# Mutations in an antibody Fv modelled against a Flavobacterium DUF433 domain-containing protein

Target, DUF433 domain-containing protein: MEFIEINPKIMIGKPVIKGTRITVEQIISMLAQGISIDEILEEYKGLTKPEVLACLQYAEKILEKTTTLDLDKIAS

Starting Fv, with heavy chain (HC) and light chain (LC) each numbered sequentially: VH: EVQLVESGGGLVQPKGSLKLSCAASGFTLGDHVMNWVRQAPGKGLEWVARIQRKAWGYVTYYADSVKDRFTISRDDSQSMLYLQMNNLKTEDTAMYYCVRSLFKYWGQGTSVTVSS VL: DIQMTQSPASLSASVGETVTITCRASGNIKGMLAWFQQKQGKSPQLLVYNAFNLADGVPSRFSGSGSGTQYSLKINSLQPEDFGSYYCQHRTLSSVTFGGGTKLEIK

Computed backbone of the complex, before any changes:
Amino acid sequence: MEFIEINPKIMIGKPVIKGTRITVEQIISMLAQGISIDEILEEYKGLTKPEVLACLQYAEKILEKTTTLDLDKIAS
Amino acid sequence: EVQLVESGGGLVQPKGSLKLSCAASGFTLGDHVMNWVRQAPGKGLEWVARIQRKAWGYVTYYADSVKDRFTISRDDSQSMLYLQMNNLKTEDTAMYYCVRSLFKYWGQGTSVTVSS
Amino acid sequence: DIQMTQSPASLSASVGETVTITCRASGNIKGMLAWFQQKQGKSPQLLVYNAFNLADGVPSRFSGSGSGTQYSLKINSLQPEDFGSYYCQHRTLSSVTFGGGTKLEIK
């Protein structure tokens, strides 16, 4: 994924926005709480819109590769 | 440049009502999630209520301690956030803060005292 | 809802010392944790967001760490302006929870 990196030395290998310690998961969580992309860009200096949108693309790829999951197990 | 200014605090008797206001400037209020947070004298921070931005249908959420007694609302055309407080209790005595979505911007607070 | 347990409740330290404040969540919060500083008589100020990232203007002597349910705020080489109260916070769509606070006092 462009703009996303996985490096064992950064956030224990969690997917992050390249050059930051901001995980894809954290971006998705903020958007899911009703925070707009524009507000994320305003408050978090150094981020660009393509970088934030890349988090959504990464999540789409993960969902594309996921088969069947029990929703009760996902909620925990 | 972002500013949040609360008003409407004061002394009120138990079971009374009070309406707090927060005037927002330096940003478009309608694009932001808004919160009220309170702090009782000498105590920690307690979140009170949240109201979603227009794009999310203005959905509201409340702490259990104030549910059914407090109502958060907003008027984006006037850049105002409100907290209607009904059936007030002594434990509602606190400084009340108006807070923007990511909790970077806080007002200076307005003091509410609920006492006989 | 996630509960946030903050420790210690109070802490005394001298200028130049290093201190650590901890926050434990009742469930995995995946680094969705903020730290706030509140000086007496003032509104809280954001220090750290998403567990690790310093807010604008926050000195590099502050750092956040942790994962899962355990998080810490470390303040290296305390300065006079660092004394006050500190709070952790976790947010979800429907709720916001603060830790009980830590009062950091000059020894």

However plausible, all structures and binding effects described here were computed, not measured.

## Step 1: LC N to S at position 50, N to Y at 53 and L to R at 93

This variant came out ahead in the prediction and became the incumbent. In CDR-L2, S50 gave up target Q26 but kept a hydrogen bond to target Y44. Where asparagine had only grazed the surface, the larger Y53 packed against target R21 and I22 and bonded to the R21 backbone. In CDR-L3, R93 lay against target Q33, as leucine had. The tyrosine plausibly helped, but was not tested alone.

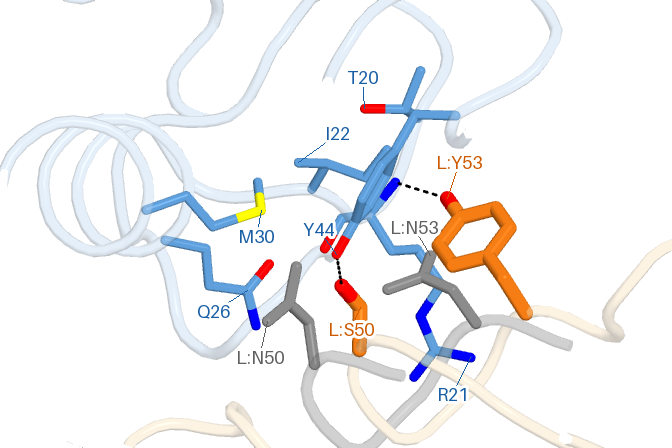
LC N to S at 50 and N to Y at 53 near target R21, I22, Q26 and Y44, with old side chains gray, new ones orange and target residues blue. Dashes in these pictures mark polar contacts in a single prediction; a bond that most other predictions lack is treated as absent in the text.

## Step 2: HC R to N at position 100 and Y to N at 105; LC F to W at 52

The prediction placed this design far behind the incumbent. In CDR-H3, R100 had formed salt bridges with target E39, E42 and E43, whereas neither new asparagine held a steady contact. LC W52 kept target M11 but lost R21. Removing a positive charge from beside the glutamates was a likely cost.

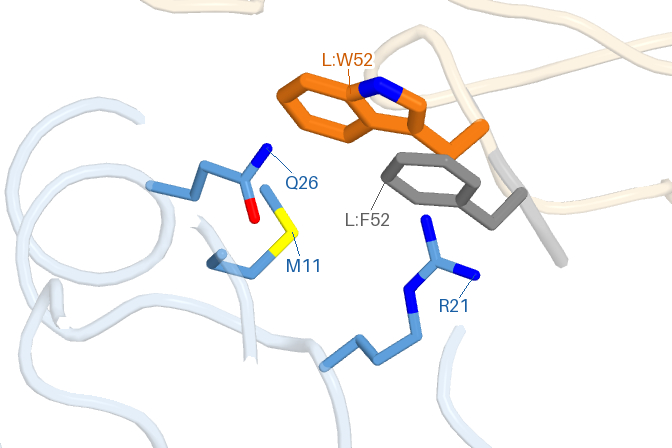
LC F to W at 52 near target M11, R21 and Q26.

## Step 3: HC L to N at position 102 and K to R at 104; LC R to E at 91

These mutations came out far behind, with no reliable binding mode predicted. Previously, HC L102 had rested on target I35, E39 and E43, HC K104 had paired with E43, and the LC R91 backbone had bonded to target Q33. Losing a hydrophobic side chain, or adding acid near an acidic surface, may have been responsible.

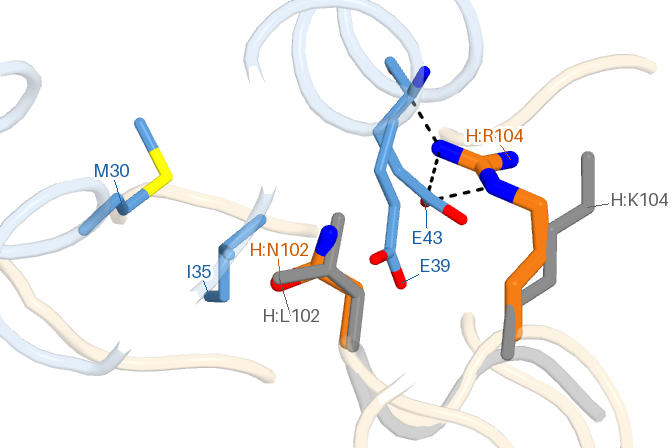
HC L to N at 102 and K to R at 104 near target I35, E39 and E43.

## Step 4: HC R to S at position 50 and S to R at 101; LC S to R at 50

Here too the prediction fell far behind, and the placement was uncertain. HC R50 had only brushed target Q33, but HC S101 and LC S50 had hydrogen-bonded to target E39 and Y44, respectively. Arginine may have been too bulky for either serine's place.

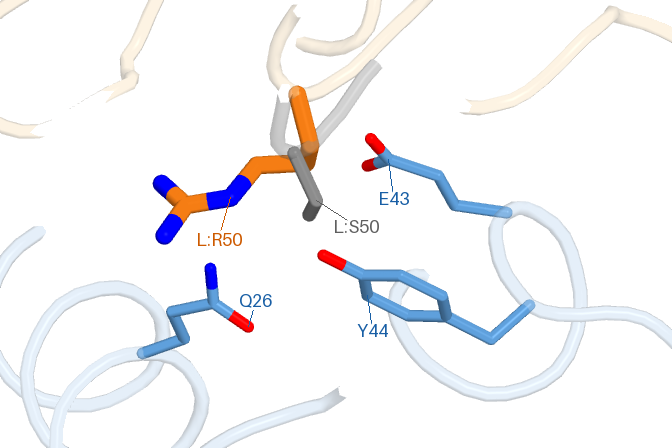
LC S to R at 50 near target Q26, E43 and Y44.

## Step 5: HC V to Q at position 33 and W to F at 56; LC S to T at 50

This combination came out ahead in the prediction and replaced the incumbent. In CDR-H1, valine had rested on target G34; the longer, polar glutamine bonded to the backbone of target Q33 and packed on I35. In CDR-H2, F56 kept target G34 but released L31 and A32. LC T50, with its extra methyl group, retained the Y44 bond while packing against target Q26 and Y44. Together these gains apparently outweighed the losses, which included the HC R100 salt bridges to E39 and E43.

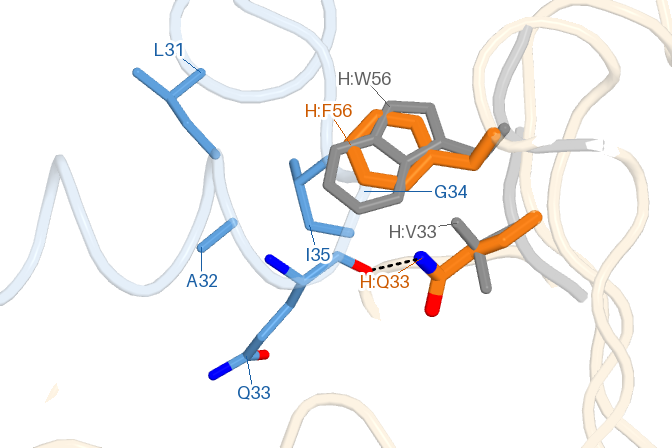
HC W to F at 56 and V to Q at 33 near target A32, Q33, G34 and I35.

## Step 6: LC T to S at position 50, F to L at 52 and T to D at 92

The incumbent stayed, as this variant came out behind in the prediction. S50 lost the packing on target Q26, L52 lost target M11, and D92 remained marginal to target Q33. Thinner CDR-L2 packing was one possible cause, the added negative charge another.

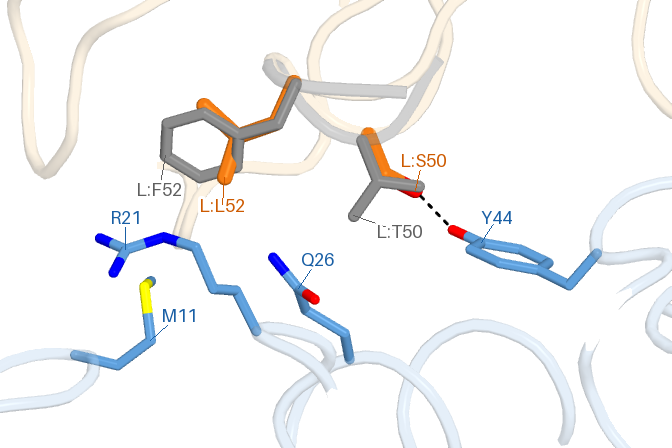
LC T to S at 50 and F to L at 52 near target M11, R21, Q26 and Y44.

## Step 7: HC S to R at position 101; LC Y to V at 49 and D to N at 56

In the prediction, this design finished far behind. HC R101 abandoned target E39 for Q33 and I35, while HC Q33 lost its own packing on I35, suggesting crowding. LC V49, in the framework, lost tyrosine's bond to the target E43 backbone, and neutral LC N56 lost the salt bridge to target K45. New contacts elsewhere did not compensate.

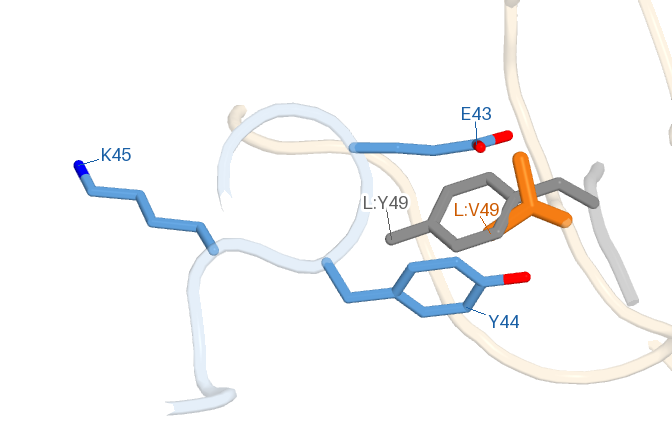
LC Y to V at 49 near target E43, Y44 and K45.

## Step 8: HC R to G at position 53 and L to E at 102; LC Y to F at 53

This set came out far behind, and no dependable complex was predicted. HC R53 had bonded to the target G34 backbone and packed on S36, and LC Y53 had bonded to the target R21 backbone. Glutamate at HC 102 would have faced target E39 and E43, making repulsion a reasonable suspicion.

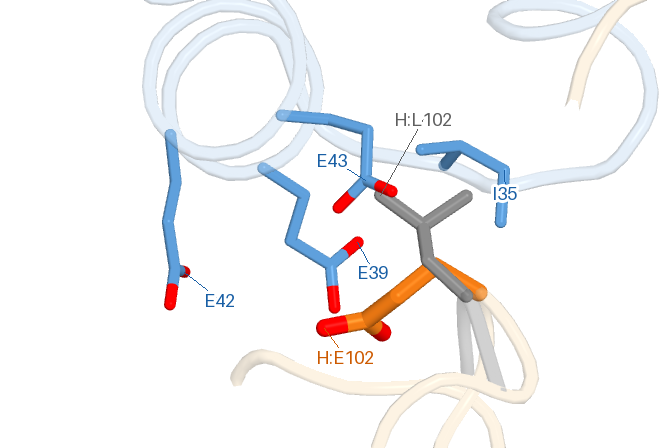
HC L to E at 102 near target I35, E39, E42 and E43.

## Step 9: HC H to K at position 32

This CDR-H1 mutation came out level in the prediction and was not retained. Lysine packed on target E39 without histidine's hydrogen bond and formed no salt bridge, so a nearby positive charge was apparently not enough to help.

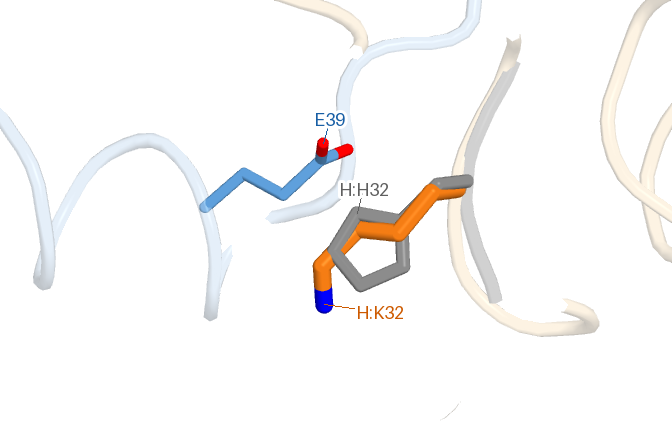
HC H to K at 32 near target E39.

## Step 10: HC D to G at position 31

The prediction again showed essentially no change, and the incumbent stood. Aspartate had scarcely reached target E39, and glycine only skimmed S36 and E39, consistent with a peripheral position.

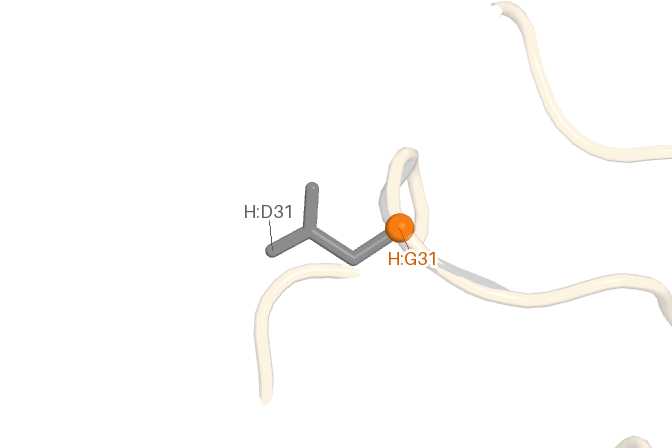
HC D to G at 31, with no target residue close enough to be drawn.

## Step 11: HC S to Y at position 101; LC Y to R at 53 and T to Q at 92

Far behind in the prediction, this variant had no convincing docked arrangement. It replaced the small HC serine that had bonded to target E39 with a bulky ring, and put a positive LC residue where tyrosine had met target R21. Either could have been disruptive; LC T92 had made little contact.

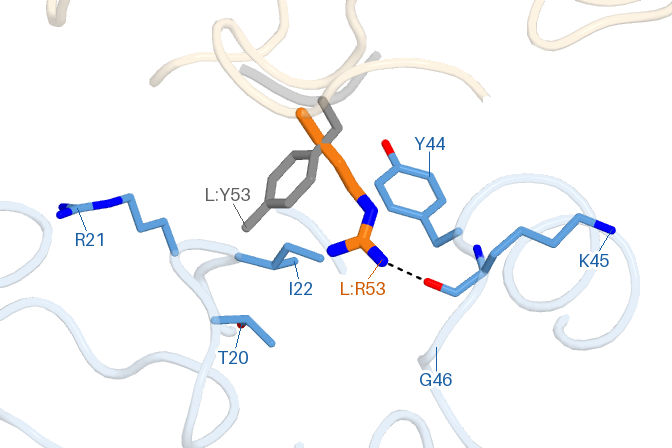
LC Y to R at 53 near target R21, I22 and Y44.

## Step 12: LC Y to M at position 49

On its own, this mutation came out ahead in the prediction and was carried forward. Methionine preserved the packing on target E43 and Y44 but lost the bond to the E43 backbone, while LC Y53 gained one to the target G46 backbone. The flexible side chain may have let its neighbours settle better, although the contacts did not fully explain the gain.

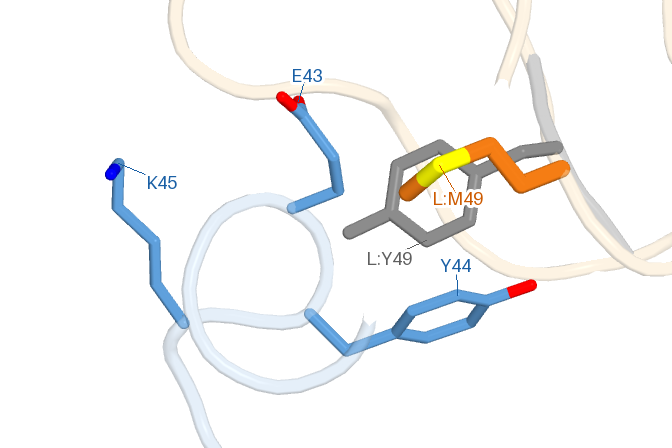
LC Y to M at 49 near target E43, Y44 and K45.

## Step 13: LC F to L at position 52, Y to F at 53 and R to K at 91

This design came out about even in the prediction and was not adopted. L52 kept target M11 and R21 this time, and K91 kept the backbone bond to target Q33. F53 packed on target I22 and Y44 without bonding to G46, suggesting that the ring mattered more than its hydroxyl.

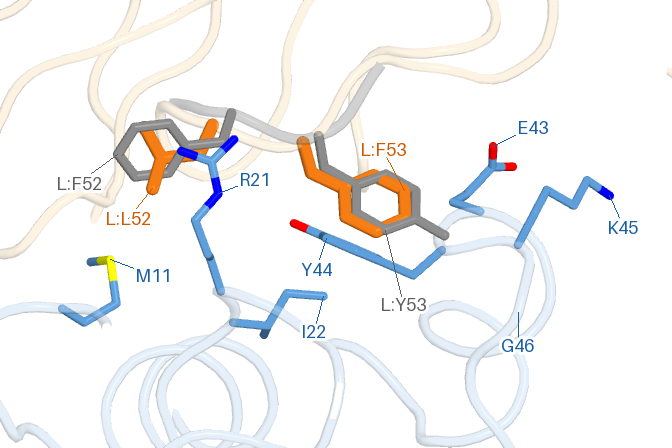
LC Y to F at 53 and F to L at 52 near target M11, R21, I22 and Y44.

## Step 14: LC M to Y at position 49, Y to N at 53 and R to L at 93

Restoring these starting residues left the design behind the incumbent in the prediction. Y49 packed on target I22 instead of E43, N53 traded target Y44 and G46 for R21, and L93 settled against target Q33. LC T50 also lost its bond to Y44, so poorer enclosure of that tyrosine may have contributed.

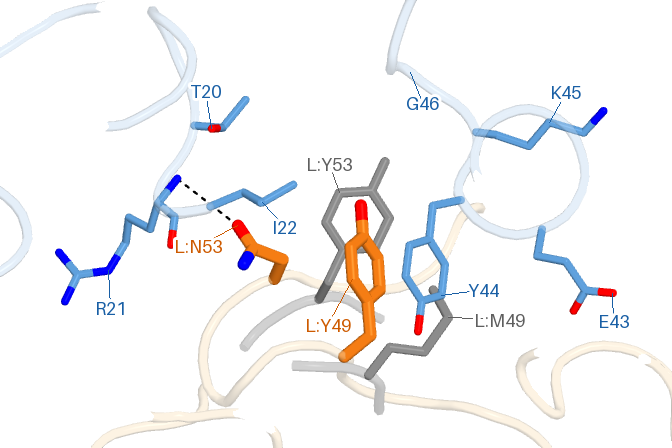
LC Y to N at 53 and M to Y at 49 near target R21, I22, E43 and Y44.

## Step 15: HC R to L at position 53; LC K to L at 30 and R to Q at 93

With these mutations the prediction came out behind. HC L53 lost the bond to target G34 and the packing on S36. In CDR-L1, L30 still packed on target E25 but could not form lysine's salt bridge, while LC 93 stayed marginal. The lost polar contacts probably accounted for the decline.

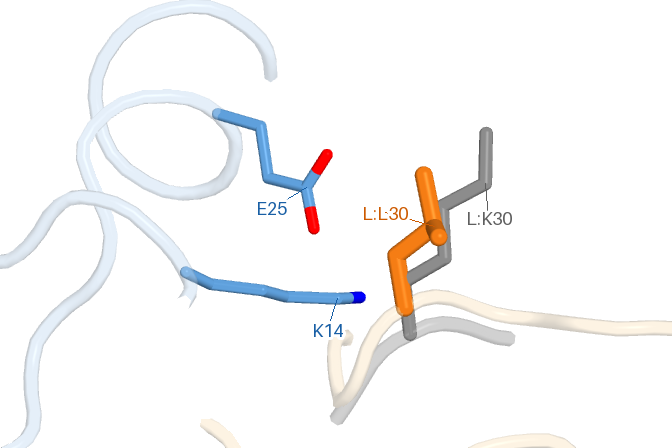
LC K to L at 30 near target K14 and E25.

## The resulting design and the target's preferences

The step 12 design was the best overall, far ahead of the start in the prediction and with a confidently modelled interface. It carried HC Q33 and F56 and LC M49, T50, Y53 and R93.

Final sequences: VH: EVQLVESGGGLVQPKGSLKLSCAASGFTLGDHQMNWVRQAPGKGLEWVARIQRKAFGYVTYYADSVKDRFTISRDDSQSMLYLQMNNLKTEDTAMYYCVRSLFKYWGQGTSVTVSS VL: DIQMTQSPASLSASVGETVTITCRASGNIKGMLAWFQQKQGKSPQLLVMTAFYLADGVPSRFSGSGSGTQYSLKINSLQPEDFGSYYCQHRTRSSVTFGGGTKLEIK

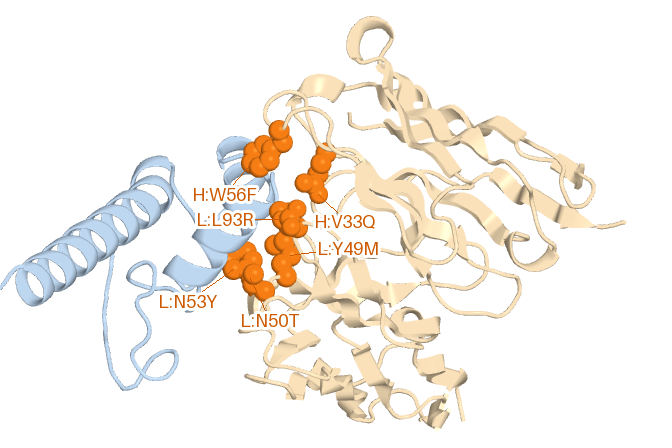
The final complex, with the target pale blue, the binder pale orange and side chains that differ from the start as orange spheres.

Most mutations were tested in groups, so individual preferences remained inferences. Against target I35, E39, E42 and E43, the predictions favored a CDR-H3 with positive R100, small, hydrogen-bonding S101 and hydrophobic L102. The backbone of target Q33 and G34 suited polar partners at HC Q33, Q52 and R53, and target E25 suited positive LC K30. Around target Q26, I22 and Y44, they favored flexible methionine at LC 49, threonine at 50 and an aromatic ring at 53, with phenylalanine or sometimes leucine at 52 covering M11 and R21. They argued against bulk at HC 101, polar or acidic residues at HC 102, arginine at LC 50 or 53, and removing the positive side chains at HC 53, HC 100 or LC 30.